Redesigning a Nanobody Against the Transcriptional Regulator MraZ

Asp93 is the residue to notice first on this face of MraZ, a bacterial transcriptional regulator. It is acidic and lies in a strand, yet its neighbors are largely greasy: Ile42 and Val44 in strands, Phe39, Trp61 and Leu88 in helices. The starting binder, a nanobody, meets this mixture with its second binding loop, CDR2. The backbones of its Ala54, Ile55 and Ile56 all hydrogen-bond to Asp93, while the side chains of Leu53, Ile55 and Ile56 pack around it. Nearby, the binder's Lys32, Trp52 and Phe98 rest on the target's Leu88.

Every structure and every binding outcome described here comes from a computational prediction, not from an experiment, so whether any of these designs truly binds is unknown. Each mutant is compared with the parent, the best design so far, and replaces it only when predicted to bind better. Residues are counted sequentially along each chain shown.

Target, MraZ: MLKLGFLGTFEHSLDEKGRVSIPSKYKKSIEQTTLDPEFRNIIVLVKSKEKCIEVIPAEEWARMMDEYSKNLKLDDSGEDLKYVNIKLSDASDQRIDKSGRILIPPKLRDYAGISKKAVFVGGGNRFYIWDEAEYEKYYRK

Starting nanobody: QVQLVESGGGLVQAGGSLRLSCAASGSISNIKAMGWYRQAPGKQRELVAAIWLAIIIIYADSVKGRFTLSRDNAKNTVYLQMNSLKPEDTAVYYCNVFSGGDYWGQGTQVTVSS

Predicted complex (target, then binder):
Amino acid sequence: MLKLGFLGTFEHSLDEKGRVSIPSKYKKSIEQTTLDPEFRNIIVLVKSKEKCIEVIPAEEWARMMDEYSKNLKLDDSGEDLKYVNIKLSDASDQRIDKSGRILIPPKLRDYAGISKKAVFVGGGNRFYIWDEAEYEKYYRK
Amino acid sequence: QVQLVESGGGLVQAGGSLRLSCAASGSISNIKAMGWYRQAPGKQRELVAAIWLAIIIIYADSVKGRFTLSRDNAKNTVYLQMNSLKPEDTAVYYCNVFSGGDYWGQGTQVTVSS
Repeated sequence: MLKLGFLGTFEHSLDEKGRVSIPSKYKKSIEQTTLDPEFRNIIVLVKSKEKCIEVIPAEEWARMMDEYSKNLKLDDSGEDLKYVNIKLSDASDQRIDKSGRILIPPKLRDYAGISKKAVFVGGGNRFYIWDEAEYEKYYRK
Repeated sequence: QVQLVESGGGLVQAGGSLRLSCAASGSISNIKAMGWYRQAPGKQRELVAAIWLAIIIIYADSVKGRFTLSRDNAKNTVYLQMNSLKPEDTAVYYCNVFSGGDYWGQGTQVTVSS
């Protein structure tokens, strides 16, 4: 089955509490590709290697965690445990509210330098949230 | 270290219900997952249900719709409500907490008779 990905670049402003609207095209993609209704309005925010936030739909996150748990049991290496702990560092699952917004937790906003405006960048089966100024610095020509 | 106290196992007839409870204590500030695994004789330990982070719950396909996992954050306690029990659910059920590594309870026997 061919899944719809996250494509395109969108800019939205954060409110006073750190909430930001998810691009409607991204929200539609999550709704269309999520099989289990329990996951349809949940996403996971994690730190990226770059100064931005990686966003993974909850169903994909759940598949990844199930796969990691099986590999840790089978492999039982120190490298696998270290990798899982890094991926879980400051990870936050968030519900998309009725207005199509998510909260970006303070620790993740601080990590990514996000204050007033966010740039959403598609990345296939996930997307990324940048501070506007940090996005311009990273992609400056 | 993390310490786990399990309760609620036992013998029940097919179609019945049980509720398992697991309370975590000790060094619990960084718990990333809590849940239940089970192991039947001659089989590998398998996931039953786990809560990851704050709200994501993963169930094994074999228990979806029959088992419900919930958590009381104030007590650091996870509950497994097991309804419509089948003989195939007979196993030792282990509480599991992931906090920088895996911590396991002693296990509690659940036996479902025909």

The mutant Ala54Val + Gly100Asn edits CDR2 and CDR3, the third binding loop. Its binding is predicted to deteriorate relative to the parent, which is kept. Ala54 and Gly100 hold the target's Asp93 and Asn85 through backbone hydrogen bonds, and Val54 and Asn100 still do so. Leu53 even gains packing on Ser92 of the target. The contacts therefore do not explain the loss.

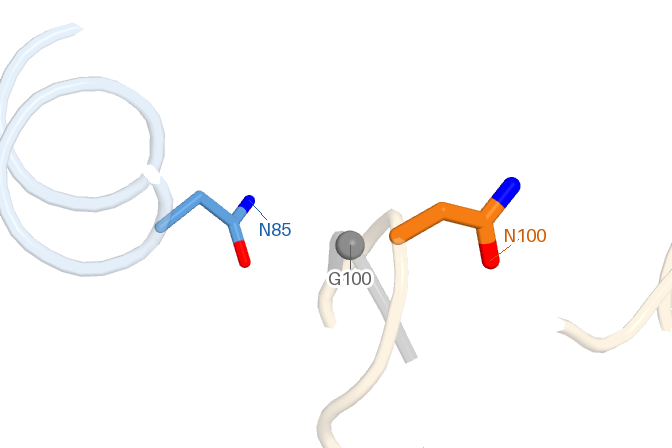
Close-up of the edit Gly100Asn, old side chain gray and new one orange, with target residue Asn85 in blue. Throughout, dashed lines are the polar contacts of just the one model drawn; the description keeps to bonds found in a majority of the models.

Under Ile55Gly, the interface with MraZ is predicted to become much weaker, and the parent stays. Ile55, in CDR2, packs on the target's Ile42, Asp93, Gln94 and Arg95, besides its backbone bond to Asp93. Glycine has no side chain with which to fill that space, and the model finds no dependable placement for it. The loss of hydrophobic packing is the likely reason.

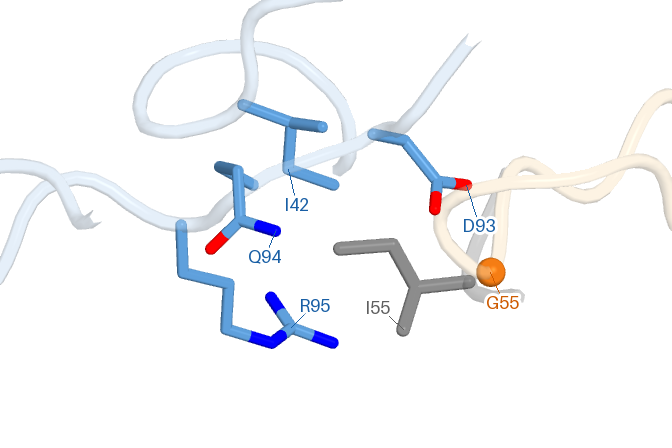
Close-up of the edit Ile55Gly, laid onto the earlier design's pose, with target residues Ile42, Asp93, Gln94 and Arg95.

The next substitution set, Ile55His + Ile56Val, is expected to underperform the parent, which is retained. His55 keeps the backbone bond and packing at Asp93 but loses Ile42, Gln94 and Arg95. Val56 keeps its own backbone bond to Asp93 and its packing on Trp61, picks up Ala62, and gives up Phe39, Ile42 and Ala58. Both new side chains cover less of the target's hydrophobic surface, which probably accounts for the result, though the two edits cannot be separated.

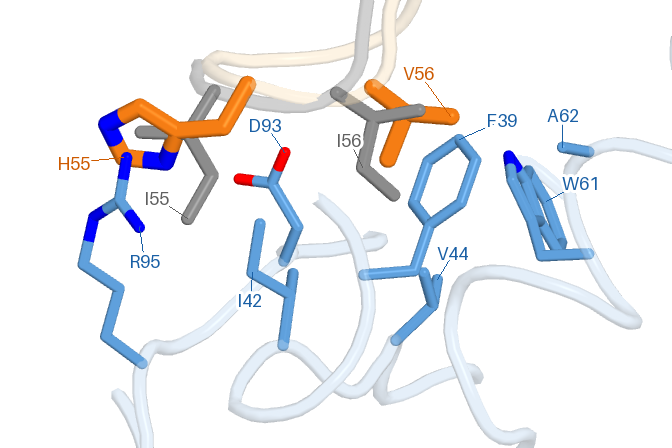
Close-up of the edits Ile55His and Ile56Val, with target residues Phe39, Ile42, Val44, Trp61, Ala62, Asp93 and Arg95.

With Ile55Leu + Ile57Thr, binding is predicted to hold about steady, so the parent is not replaced. Leu55 repeats every contact of Ile55, as might be expected of a side chain equal in size and equally hydrophobic. Position 57, also in CDR2, hardly meets the target, grazing only Phe39 before and after the edit. The neighboring Ile56 loses its backbone bond to Asp93, at no evident predicted cost.

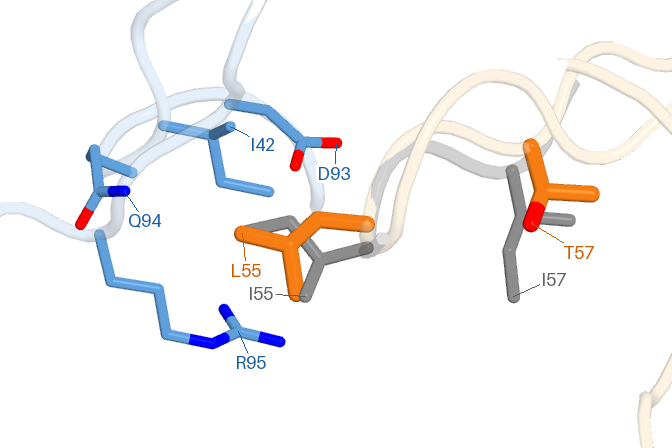
Close-up of the edits Ile55Leu and Ile57Thr, with target residues Ile42, Asp93, Gln94 and Arg95.

Under Leu53Arg, the interface is modelled as far weaker, and the parent stands. Leu53 sits in CDR2 against Val44, Trp61, Ala91 and Asp93 of the target. Arg53 finds no settled position there. Although Asp93 could offer an opposite charge, the surroundings are mostly hydrophobic, and a long charged side chain is probably costly to bury among them.

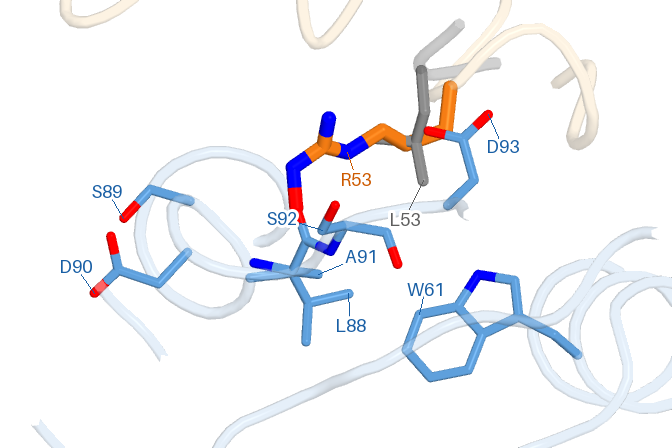
Close-up of the edit Leu53Arg, with target residues Trp61, Leu88, Ser89, Asp90, Ala91, Ser92 and Asp93.

The set Ile55Gly + Gly100Asn is predicted to fall far short of the parent, which is kept. Neither new residue is placed dependably, so the packing of Ile55 and the backbone bond from position 100 to Asn85 both disappear from view. Since Ile55Gly alone has a similarly large predicted cost, the missing side chain at position 55 may well be enough to explain this mutant.

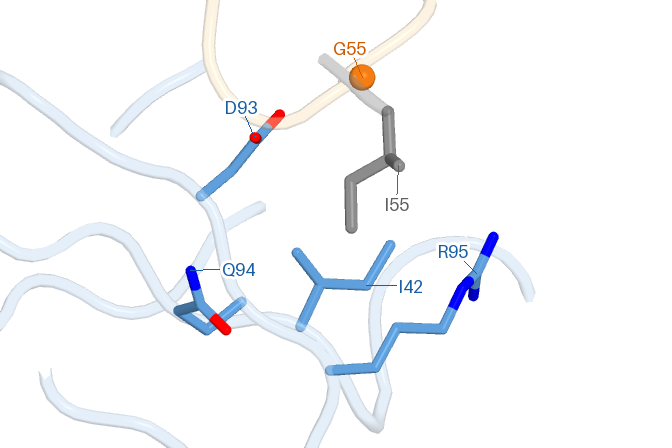
Close-up of the edit Ile55Gly, laid onto the earlier design's pose, with target residues Ile42, Asp93, Gln94 and Arg95.

For Leu53Ile + Phe98Ala, binding is predicted to deteriorate greatly, and the parent remains. Phe98, in CDR3, packs on Leu81, Val84, Asn85 and Leu88 of the target, while Leu53 covers Val44, Trp61, Ala91 and Asp93. Neither replacement has a reliable position. Alanine is far too small to replace a phenylalanine, a plausible cause, but the mutant does not show how much Leu53Ile contributes.

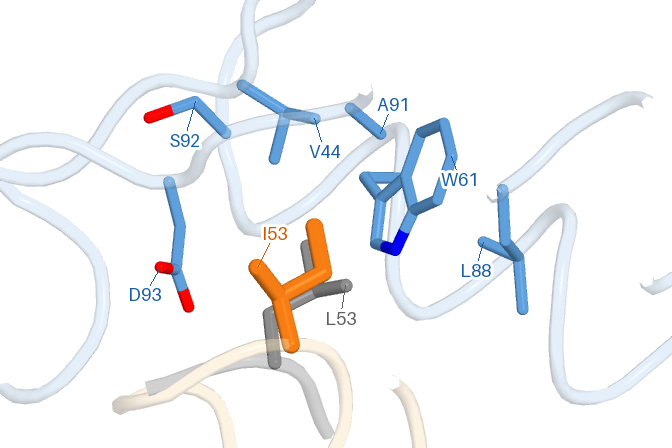
Close-up of the edit Leu53Ile, with target residues Val44, Trp61, Leu88, Ala91, Ser92 and Asp93.

Under Ala54His + Ile55Leu, the interface is expected to become neither stronger nor weaker to any clear degree, and the parent is unchanged. His54 preserves the backbone bond to Asp93 and adds no other contact. Leu55 keeps that bond and its packing on Ile42, Asp93 and Gln94, but drops Arg95. Ile56 loses its backbone bond to Asp93. Most of the hydrophobic packing survives, which fits the small predicted change.

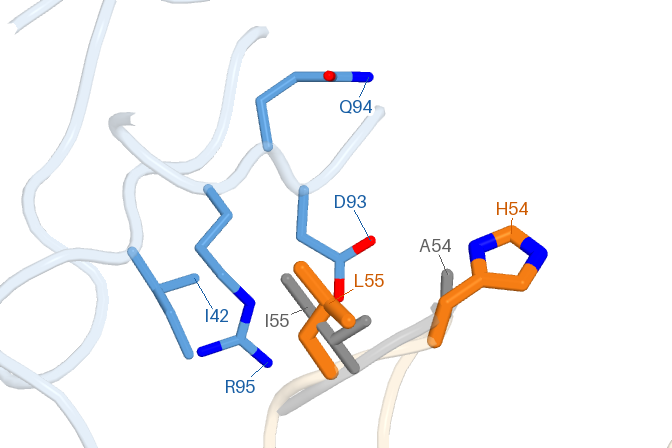
Close-up of the edits Ala54His and Ile55Leu, with target residues Ile42, Asp93, Gln94 and Arg95.

The set Ile55Phe + Gly100Asn is predicted roughly to match the parent, which is retained. Phe55 keeps all the contacts of Ile55, so the site accepts a larger, aromatic side chain. Asn100 loses the backbone bond to Asn85, and Phe98 no longer packs on Leu88. In partial exchange, Lys32, in CDR1, gains a hydrogen bond to Asn85 and packs on it. These gains and losses may offset one another.

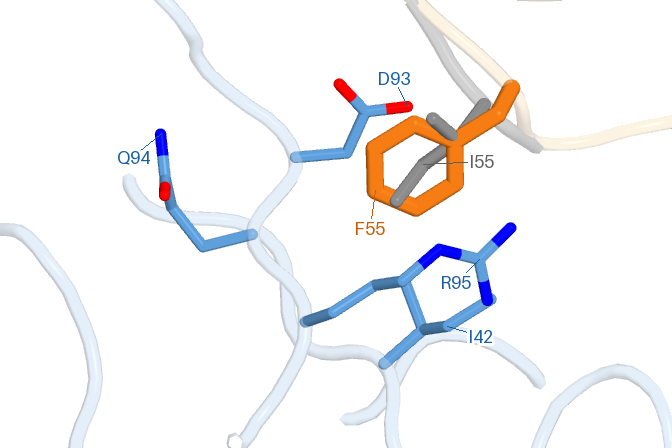
Close-up of the edit Ile55Phe, with target residues Ile42, Asp93, Gln94 and Arg95.

With Ile57Tyr, binding is predicted to deteriorate severely, and the parent stays. Yet Tyr57, like Ile57, does no more than graze the target's Phe39, and no other contact changes. The interface offers no explanation.

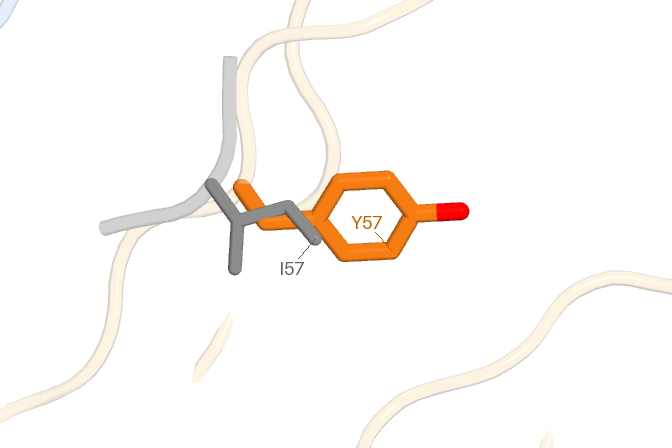
Close-up of the edit Ile57Tyr, with no target residue close enough to be drawn.

Under Asp102His, the interface is predicted to become stronger, and this mutant becomes the new parent. Asp102, in CDR3, has no steady contact with the target. His102 hydrogen-bonds to Tyr68 and packs on Leu72. Around it, the binder's Tyr37 also reaches Leu72, Leu47 reaches Ser69 and Ile58 reaches Met65. Histidine can combine polar and packing contacts, which probably suits this mixed patch.

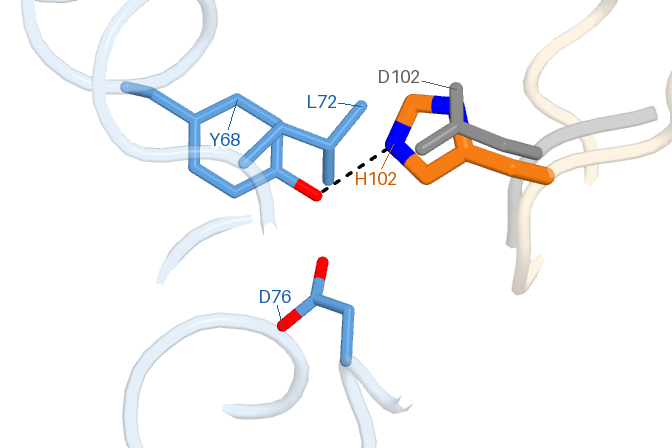
Close-up of the edit Asp102His, with target residues Tyr68, Leu72 and Asp76.

The set Ile55Phe + Ile58Thr is predicted to outperform the parent, and both edits are carried forward. Phe55 packs on Ile42, Asp93 and Arg95 as Ile55 did, adds Gln94, and keeps the backbone bond. Thr58, at the end of CDR2, holds Ala62 but releases Met65 and Asp66. Lys32 gains packing on Ser89 and a side-chain hydrogen bond to the backbone of Ala91. Against this, Trp52 loses Tyr68, Phe98 loses Leu81, and Gly100 loses its backbone bond to Asn85. The broader aromatic surface of Phe55 may help, but the edits were not tested apart.

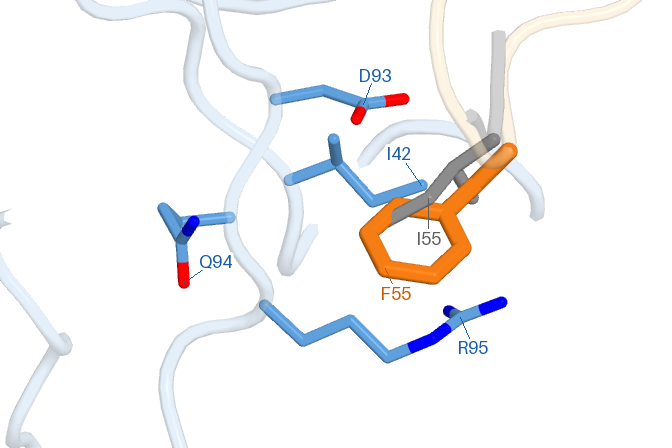
Close-up of the edit Ile55Phe, with target residues Ile42, Asp93, Gln94 and Arg95.

For Asn30Asp + Ala54Glu, binding is predicted to improve over the parent, and the pair is kept. Asn30, in CDR1, only brushes Ser89, and Asp30 has no steady contact. Glu54 retains the backbone bond to Asp93. Elsewhere Trp52 packs on Tyr68 and Phe98 on Ser89, while Ile56 no longer packs on Asp93. Two added negative charges near an acidic residue would not obviously help, and the contacts leave the gain largely unexplained.

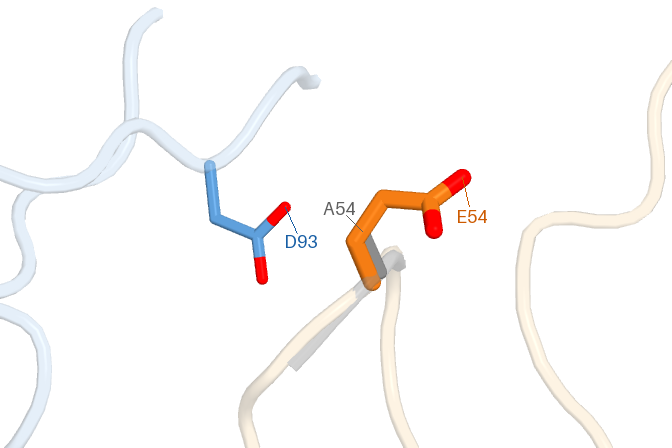
Close-up of the edit Ala54Glu, with target residue Asp93.

Under Ile57Arg + Phe98Asn, the interface is predicted to become much weaker, and the parent is kept. Arg57 gains a salt bridge with the target's Glu38. Asn98 hydrogen-bonds to Asn85 and still packs on Leu88, but loses Ser89. Lys32 also loses Ser89, Tyr37 loses Ser69 and Trp52 loses Tyr68. Replacing a large aromatic side chain with a small polar one is a likely part of the cost, and the new salt bridge does not make up for it.

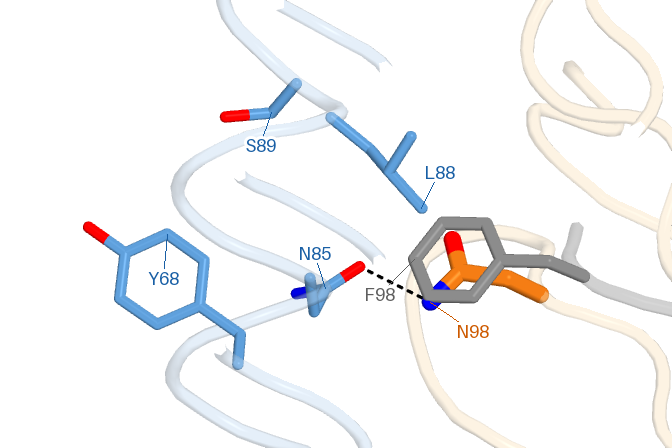
Close-up of the edit Phe98Asn, with target residues Tyr68, Asn85, Leu88 and Ser89.

The set Ile56Leu + His102Phe is predicted to trail the parent by a wide margin, so the parent stands. Leu56 packs on Phe39 and Trp61 and gains a backbone bond to Asp93, but loses Ile42 and Ala58. Phe102 packs on Leu72, Leu81 and Val84, but loses Tyr68 entirely. Phenylalanine cannot replace the side-chain hydrogen bond of His102, one plausible reason, though the share of each edit is unknown.

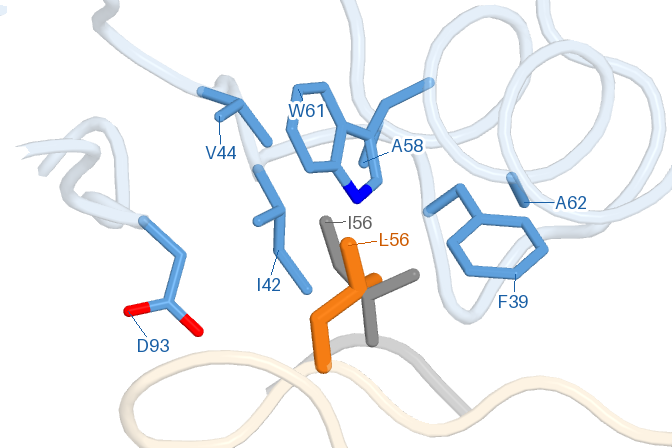
Close-up of the edit Ile56Leu, with target residues Phe39, Ile42, Val44, Ala58, Trp61, Ala62 and Asp93.

With Lys32Trp + Phe55Lys, binding is predicted to deteriorate greatly, and the parent is unchanged. Lys55 forms a salt bridge with Asp93 but loses Ile42 and Arg95. Trp32 packs on Val84, Asn85 and Leu88, giving up Ser89 and the bond to the backbone of Ala91. The whole pose shifts, and Tyr37 and Leu47 lose their contacts with the target's helix. Charge pairing at Asp93 apparently does not compensate for the lost aromatic packing and the other changes.

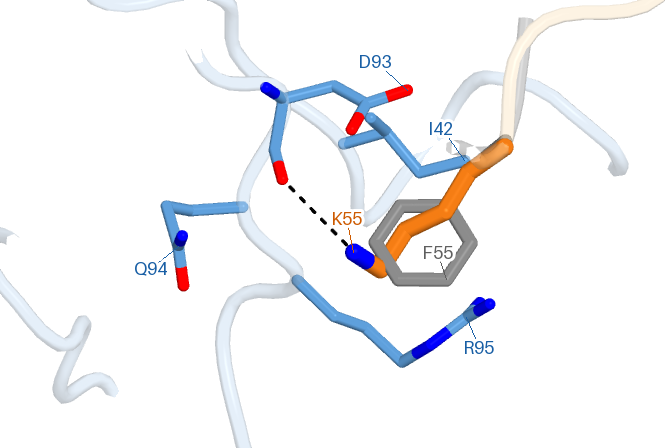
Close-up of the edit Phe55Lys, with target residues Ile42, Asp93, Gln94 and Arg95.

The best design overall is therefore the parent carrying Asn30Asp, Ala54Glu, Ile55Phe, Ile58Thr and Asp102His, and it is predicted to bind far better than the starting nanobody.

Best design: QVQLVESGGGLVQAGGSLRLSCAASGSISDIKAMGWYRQAPGKQRELVAAIWLEFIITYADSVKGRFTLSRDNAKNTVYLQMNSLKPEDTAVYYCNVFSGGHYWGQGTQVTVSS

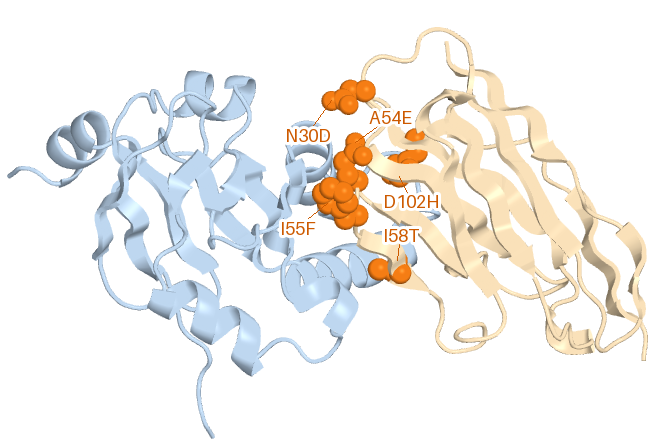
The whole final complex, target pale blue and binder pale orange, with side chains that differ from the start as orange spheres.

What the predictions favor is a binder that surrounds Asp93 with hydrophobic side chains while its CDR2 backbone bonds to that residue. Position 55 needs bulk: isoleucine, leucine and phenylalanine are all tolerated, glycine is heavily penalized, and histidine and lysine appear only in weaker pairs. Position 53 favors leucine, with arginine clearly unsuitable. Position 56 is best left as isoleucine, although its replacements were tested only alongside other edits. Position 98 appears to want phenylalanine against Asn85 and Leu88, with the same reservation. At position 102, histidine is favored over aspartate for its contacts with Tyr68 and Leu72. Lysine at position 32 reaches Ser89 and Ala91 and seems worth keeping. Threonine at 58 and glutamate at 54 are acceptable in the best design, but their separate effects are unknown. Position 57 calls for caution: tyrosine is strongly disfavored there despite almost no contact with the target. Above all, a new salt bridge should not be bought with lost hydrophobic packing.